# Nanobody edits against an HPt domain from Leeuwenhoekiella aequorea

The target was an HPt domain-containing protein from Leeuwenhoekiella aequorea, possibly represented by a single domain. Its largely helical site offered a hydrophobic patch bordered by charged side chains.

Target sequence: MITEIPDLNKIKHIAADSKDFEYELIAILKEELPLEINQYYLHLKTQDFIKCAADVHKLKHKISILNMHMSYEFAIIYEDELKLGDNKSSLHFDKILNAMSTFISKI

Starting nanobody (VHH): EVQLVESGGGLVQPGGSLRLSCAASGYTESIRIIGWYRQAPGKGREFVAAIRGKGSTVYADSVKGRFTISRDNSKNTVYLQMNSLRAEDTAVYYCAAISWGDYFVIYWGQGTQVTVSS

Here is the predicted structure of the unmutated complex.
Amino acid sequence: MITEIPDLNKIKHIAADSKDFEYELIAILKEELPLEINQYYLHLKTQDFIKCAADVHKLKHKISILNMHMSYEFAIIYEDELKLGDNKSSLHFDKILNAMSTFISKI
Amino acid sequence: EVQLVESGGGLVQPGGSLRLSCAASGYTESIRIIGWYRQAPGKGREFVAAIRGKGSTVYADSVKGRFTISRDNSKNTVYLQMNSLRAEDTAVYYCAAISWGDYFVIYWGQGTQVTVSS
């Protein structure tokens, strides 16, 4: 199964041909994404699924910025699953986070 | 919802200065960047300057050294000081707030006209 591939199309549209602005938007992602992922896994380790749901809520903003439409829809469902005390879909979310992290490291 | 109100536009001679203001109100917690774009008649939207909540700034090459963006954190207000204005700076200037809310969304102000003419 092919994991959804992140891209910079939304970021480039906002940057309106300014490479410096594009770089600044990317810098924000590079600063924030690792911290938000770490927080999610900390709460997941202690099985605090309500806090995990709040973490997923923040992470879906980064999913949206990277133009990952299908992953965004999944994150909405996963957030609701966590609010109900279940994390059966966590392995799929792990793949989404890994795709984002790998992409951010290459750019 | 976020609302943006621009002010400070006007008519100025080449070499002159203007200071634009953009006041943001509403639900602003998801806003990461506030900035300025401009659109001259018959042209597409052009990036001008932006500032992050942490204070870092970015400028289009065409305005570096002449324009300064700043932020009043207590008022959620961003300013654009425009010095050494040129005829090519004539445009409608739009404030923009870039949000990471439920969707990646840009909020736009109504625009303020800047005209640089002798």

All structures and binding outcomes here were computational predictions, not measurements. Numbering is sequential along each chain, and edited residues always belong to the binder.

Initially, the binder covered target Ile14, Phe21, Leu25, Ile28 and Ile65 and formed salt bridges with target Asp20, Glu24, Glu31 and Glu32. Each mutant was built on, and compared with, the best design so far, called the parent.

## S56I + Y103T

Ser56 in CDR2 hydrogen-bonded to target Glu24, while Tyr103 in CDR3 had no lasting contact. Following these edits, the predicted complex was more stable, and the mutant became the parent. Ile56 only grazed target Glu24, Thr103 grazed target His61 and Tyr72, and binder Lys54 lost its salt bridge to target Glu31. These contacts did not explain the gain.

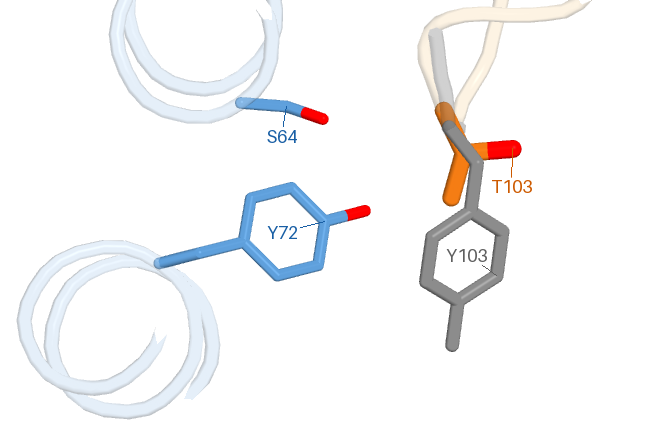
Y103T near target Ser64 and Tyr72, with the old side chain gray, the new one orange and target residues blue. In every panel, a dashed line is a polar contact in that particular model; the text follows the consensus of the predictions, so the two can differ.

## R32N + G101N + D102H

Arg32 in CDR1 paired with target Glu32. In CDR3, Gly101 hydrogen-bonded through the backbone to target His61, and Asp102 bonded to target His57 and Tyr72. Predicted affinity diminished, so the parent was kept. Asn32 made no persistent contact, Asn101 brushed target His61, and His102 formed a backbone hydrogen bond there. Losing the salt bridge and the aspartate's bonds probably contributed.

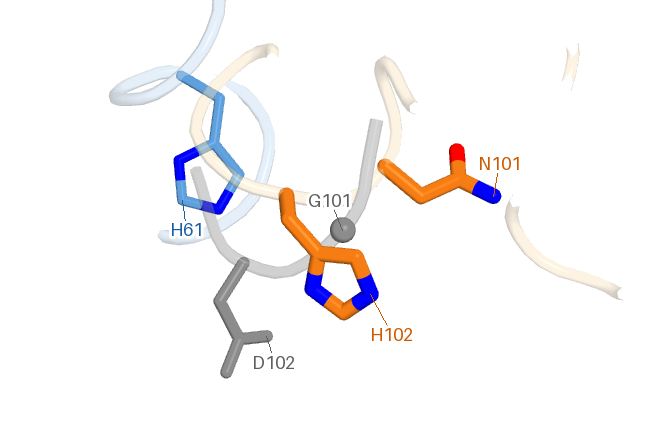
D102H and G101N beside target His61, with the old binder laid onto the new pose.

## W100M + I106W

In CDR3, Trp100 rested against target Ile28, His61 and Ile65, and Ile106 against target Ile14. Modelled binding was greatly reduced, and the edits were dropped. Met100 retained only a backbone hydrogen bond to target His61, while Trp106 met target His13 and Ile14. A slender methionine probably could not replace a broad ring on this hydrophobic surface.

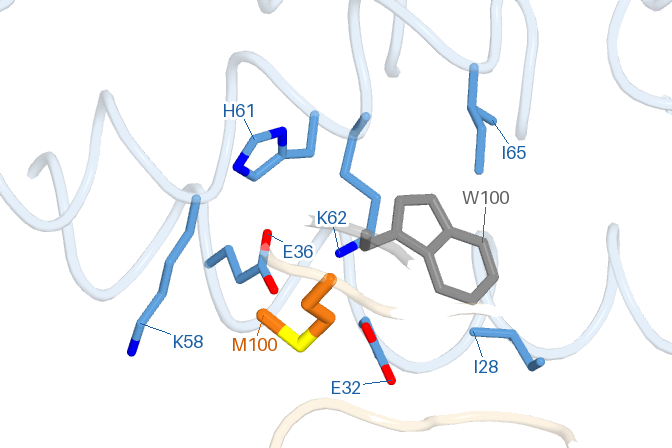
W100M among target Ile28, His61, Lys62 and Ile65.

## R52L + I56Y + D102N

Arg52 in CDR2 bridged target Glu24 and Glu31 and lay against target Ile28. Ile56 skimmed target Glu24, and Asp102 bonded to target His57 and Tyr72. These edits reduced predicted binding and were discarded. Leu52 leaned on target Glu24, Tyr56 found no partner, and Asn102 only brushed target His57 and His61. Leaving two carboxylates without their arginine was a plausible cost.

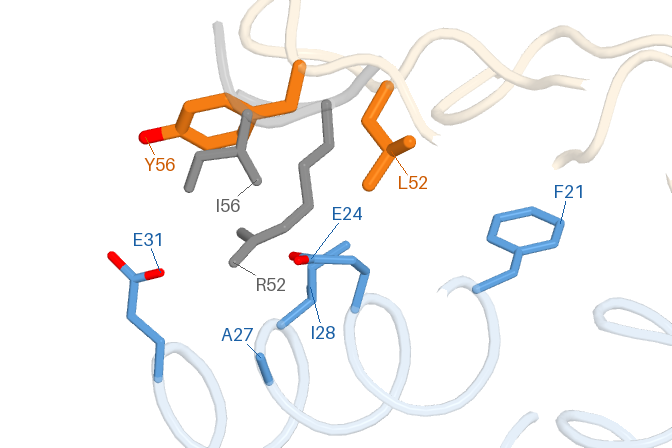
R52L and I56Y near target Glu24, Ile28 and Glu31.

## R32K + I33V + F104I

Arg32 paired with target Glu32, neighbouring Ile33 covered target Phe21, Leu25 and Ile28, and Phe104 in CDR3 met target Lys10, Ile14 and Ile65. This mutant was a stronger predicted hit and became the parent. Lys32 kept the salt bridge and reached target Ile28, Val33 retained target Phe21, and Ile104 settled against target Ser64 and Ile65. Binder Trp100 gained target Leu25, suggesting that smaller neighbours let it seat better.

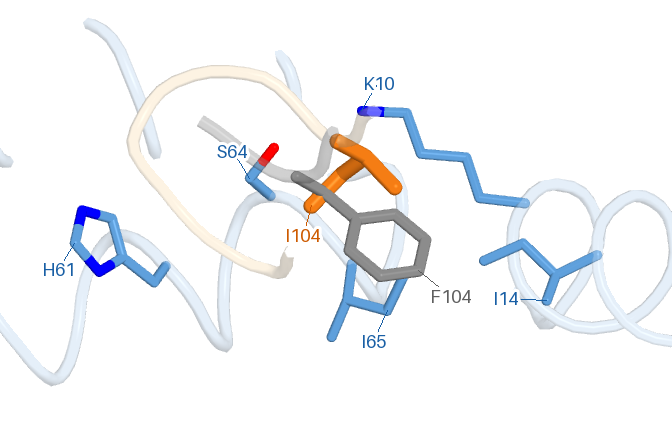
F104I among target Lys10, Ile14, Ser64 and Ile65.

## K32Y + A50V + Y59R

Lys32 paired with target Glu32. In CDR2, Ala50 sat against target Phe21 and Tyr59 skimmed target Asp20. The combination sharply lowered predicted affinity, and the parent stood. No reliable binding arrangement emerged, so removal of the salt bridge and crowding at target Phe21 were only possible causes.

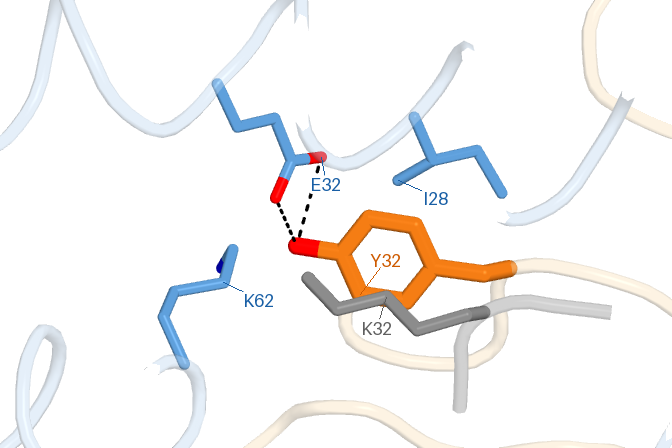
K32Y with target Ile28, Glu32 and Lys62.

## I56Y + D102W + I104T

Ile56 grazed target Glu24, Asp102 hydrogen-bonded to target His61 and Tyr72, and Ile104 rested on target Ser64 and Ile65. The modelled complex was less stable, and the mutant was set aside. Tyr56 still only grazed its neighbour, and Thr104 disengaged. Trp102 spread over target Lys10, Ser64, Asn67, Met68, His69 and Tyr72, but this apparently did not offset lost binder contacts with target Phe21, Leu25 and Ile65.

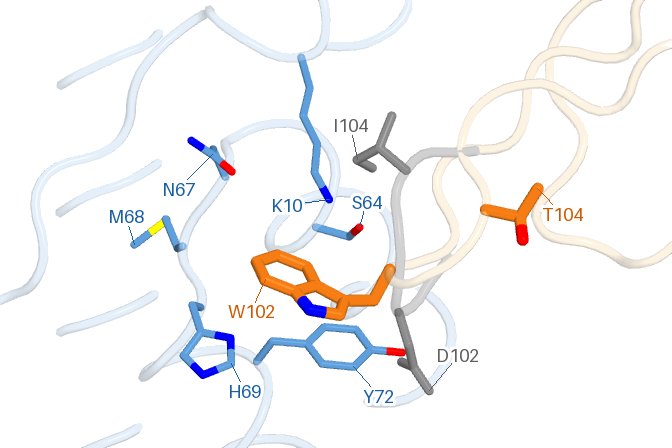
D102W and I104T near target Lys10, Ser64, Met68 and Tyr72, with the old binder laid onto the new pose.

## W100F + G101V

Trp100 lay among target Leu25, Ile28, Leu29, Lys62 and Ile65, while Gly101 skimmed target His61. Predicted affinity was roughly retained, and the parent was not replaced. Phe100 preserved the contacts with those leucines and isoleucines, and Val101 remained peripheral. A smaller aromatic ring thus seemed sufficient for this patch.

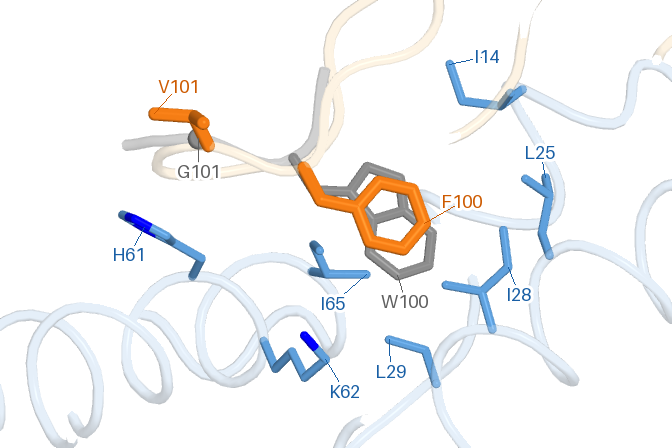
W100F and G101V among target Leu25, Ile28, Leu29, His61 and Ile65.

## I98V + V105T

In CDR3, Ile98 touched target Ile14 and Phe21, whereas Val105 had no regular partner. Computed binding was enhanced, and both edits were carried forward. Val98 kept only target Ile14, and Thr105 remained off the interface. No new contact explained the gain, although a polar threonine might suit an exposed position.

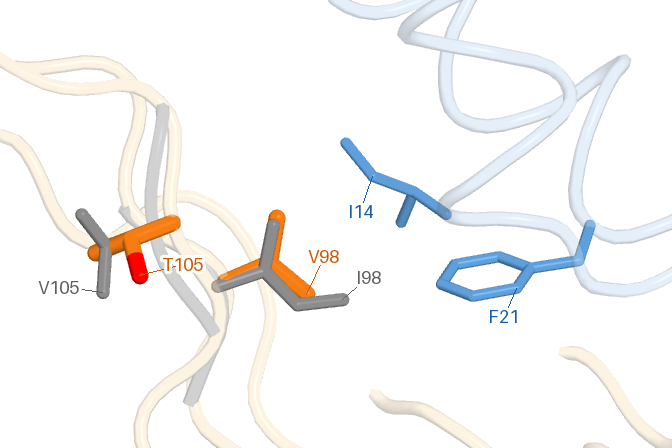
I98V and V105T with target Ile14 and Phe21.

## R52Q + G101L + D102E

Arg52 bridged target Glu24 and Glu31, Gly101 brushed target His61, and Asp102 bonded to target His61 and Tyr72. These edits strongly reduced predicted binding and were not kept. Leu101 and Glu102 supplied backbone hydrogen bonds to the same partners, but Gln52 touched only target Ile28. The missing salt bridges were the likeliest cause.

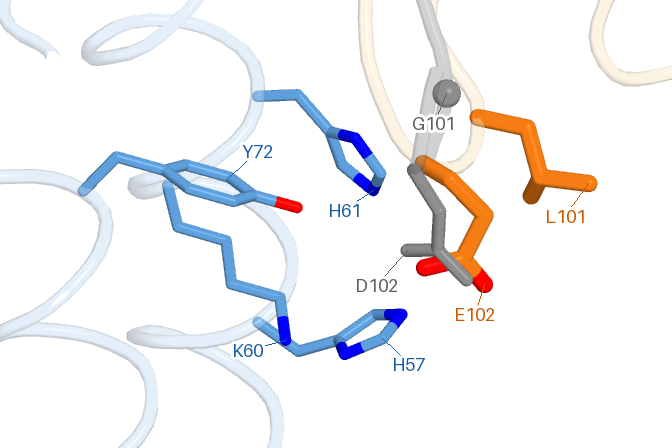
D102E and G101L near target His57, Lys60, His61 and Tyr72.

## R52E + Y59G + I104A

Arg52 paired with target Glu24 and Glu31, Tyr59 grazed target Asp20, and Ile104 contacted target Ser64 and Ile65. The mutant was a weaker predicted hit, leaving the parent in place. Glu52 put a negative charge beside target Glu24, Gly59 lost contact, and Ala104 scarcely reached the surface. Repulsion and thinner packing probably both mattered.

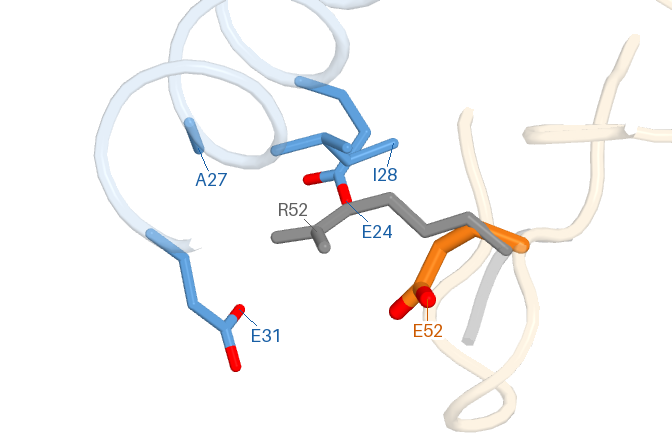
R52E facing target Glu24, Ala27, Ile28 and Glu31.

## V58K + Y59D

Val58 in CDR2 nestled against target Asp20, Phe21 and Glu24, with Tyr59 at the edge of target Asp20. The pair greatly lowered computed affinity and was rejected. The binder shifted, Lys58 touched only target Glu24, and Asp59 made no lasting contact. Binder Tyr37 also lost its hydrogen bond to the target Ile14 backbone. Despite the nearby acids, lysine seemed a poor substitute for compact hydrophobic packing.

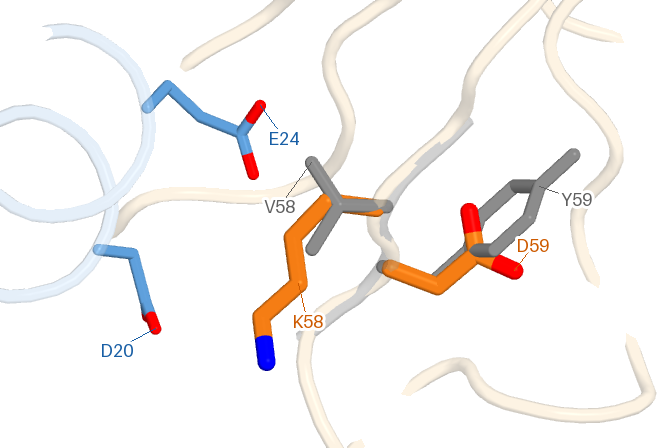
V58K and Y59D near target Asp20 and Glu24, with the old binder laid onto the new pose.

## V33R + R52L

Val33 rested on target Phe21, and Arg52 bridged target Glu24 and Glu31. The predicted complex was far less stable, so the parent remained. The mutant could not be placed on the target with confidence. Introducing a bulky cation at the hydrophobic patch while removing one from the acidic rim was a plausible explanation.

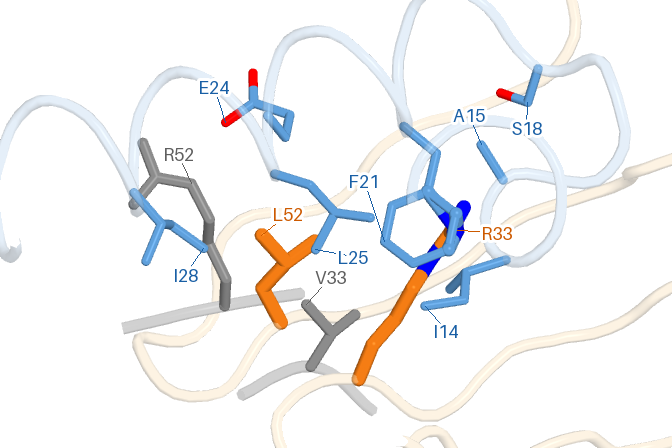
V33R and R52L with target Phe21, Glu24, Leu25 and Ile28.

## E29I + I56L

Glu29 in CDR1 skimmed target Lys58, and Ile56 skimmed target Glu24. Predicted affinity fell steeply, and neither edit was retained. Neither new side chain engaged the target. Binder Lys32 and Trp100 lost target Ile28 and Leu25, respectively, but the contacts did not readily explain so large an effect from peripheral edits.

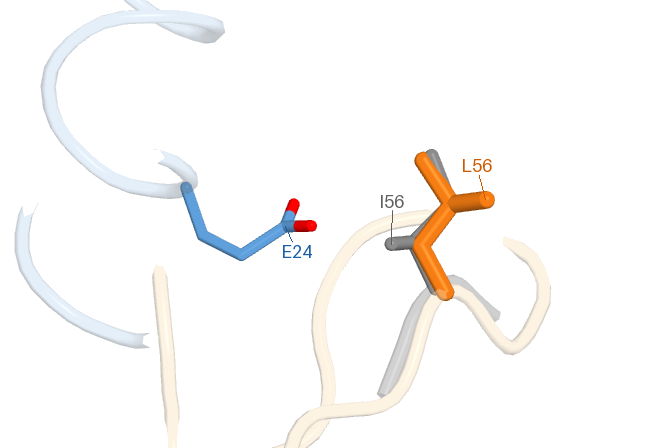
I56L beside target Glu24.

## S30G + V33D + I106V

Ser30 in CDR1 had no consistent partner, Val33 touched target Phe21, and Ile106 was again against target Ile14 in this parent. Modelled binding was severely reduced, and the mutant was discarded. No dependable pose was obtained. Burying an aspartate against target Phe21 was probably costly, although its effect was not isolated.

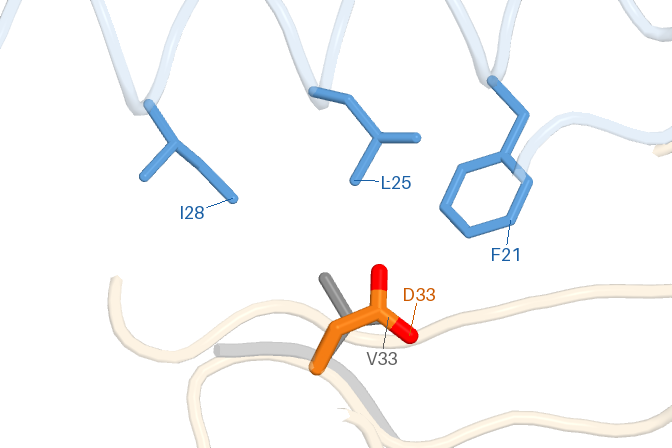
V33D near target Phe21, Leu25 and Ile28, with the mutant laid onto the earlier design's pose.

## D102G + I106L

Asp102 hydrogen-bonded to target His61 and Tyr72, and Ile106 lay against target Ile14. These edits markedly reduced predicted binding, and the parent was kept. Gly102 held only a backbone bond to target His61, and Leu106 disengaged. Binder Trp100 also lost target Leu25 and its bond to target His61, suggesting a loosened CDR3.

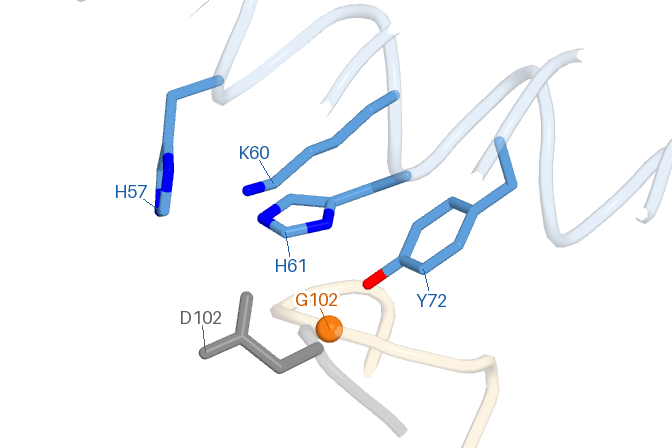
D102G near target His57, Lys60, His61 and Tyr72.

## R52P + G101F + D102P

Arg52 paired with target Glu24 and Glu31, Gly101 grazed target His61, and Asp102 bonded to target His61 and Tyr72. The mutant was a much weaker predicted hit and was dropped. Pro52 leaned on target Glu24, Phe101 covered target His61, and Pro102 only brushed the surface. Proline lacks both a charge and a backbone NH, which plausibly accounted for the vanished polar contacts.

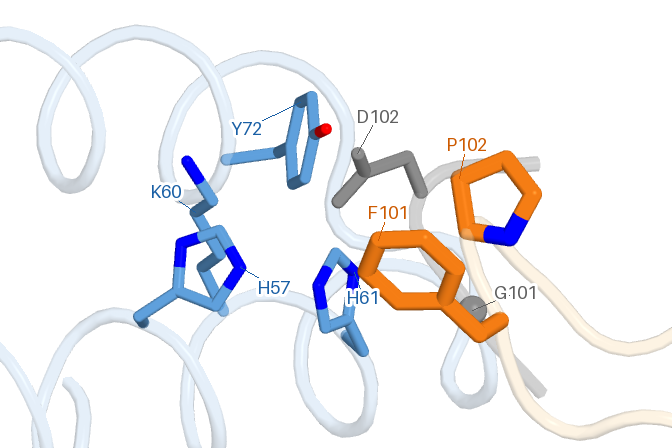
D102P and G101F near target His57, Lys60, His61 and Tyr72.

## A50V + I104M

Ala50 abutted target Phe21, and Ile104 rested on target Ser64 and Ile65. The pair lowered predicted affinity substantially and was not adopted. Val50 still touched target Phe21, but Met104 made no stable contact, and binder Asp102 lost its bond to target Tyr72. Crowding at position 50 or poorer packing at 104 could have been responsible.

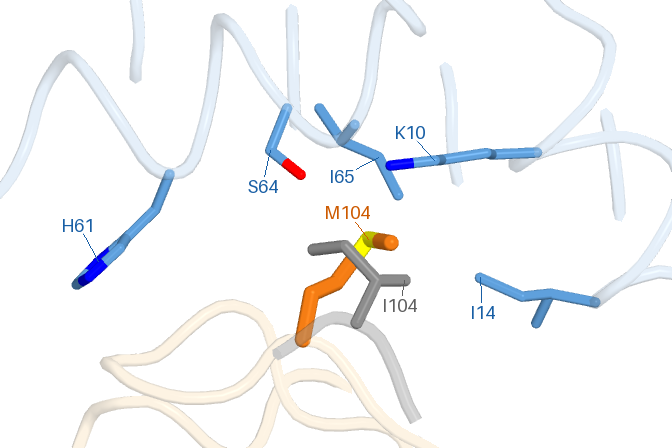
I104M among target Lys10, Ile14, Ser64 and Ile65.

## Final design and target preferences

The best design combined R32K + I33V + S56I + I98V + Y103T + F104I + V105T. It was predicted to bind far better than the start, with a confidently modelled interface.

Final sequence: EVQLVESGGGLVQPGGSLRLSCAASGYTESIKVIGWYRQAPGKGREFVAAIRGKGITVYADSVKGRFTISRDNSKNTVYLQMNSLRAEDTAVYYCAAVSWGDTITIYWGQGTQVTVSS

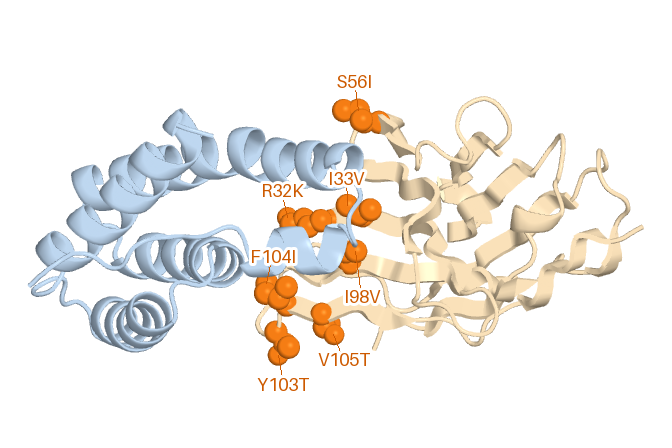
The final complex, with the target pale blue, the binder pale orange and side chains differing from the start as orange spheres.

Because edits always came in groups, preferences at single positions remained inferences. The predictions favored an aromatic residue, Trp or Phe, at binder position 100, against target Leu25, Ile28, Leu29 and Ile65. Around it they favored compact hydrophobic residues: binder Val33, Ala50 and Val58 on target Phe21, binder Val98 and Ile106 on target Ile14, and binder Ile104 on target Ile65. Framework residues Tyr37, Phe47 and Lys64 of the binder added contacts but were never varied.

At the rim, the predictions favored binder Arg52 between target Glu24 and Glu31, a cation at binder position 32 for target Glu32, and binder Asp102 beside target His61 and Tyr72. Every mutant that replaced Arg52 or Asp102 fared worse. The predictions also argued against charge at binder positions 33 and 58, valine at 50, and gaining peripheral contacts at the expense of the hydrophobic centre.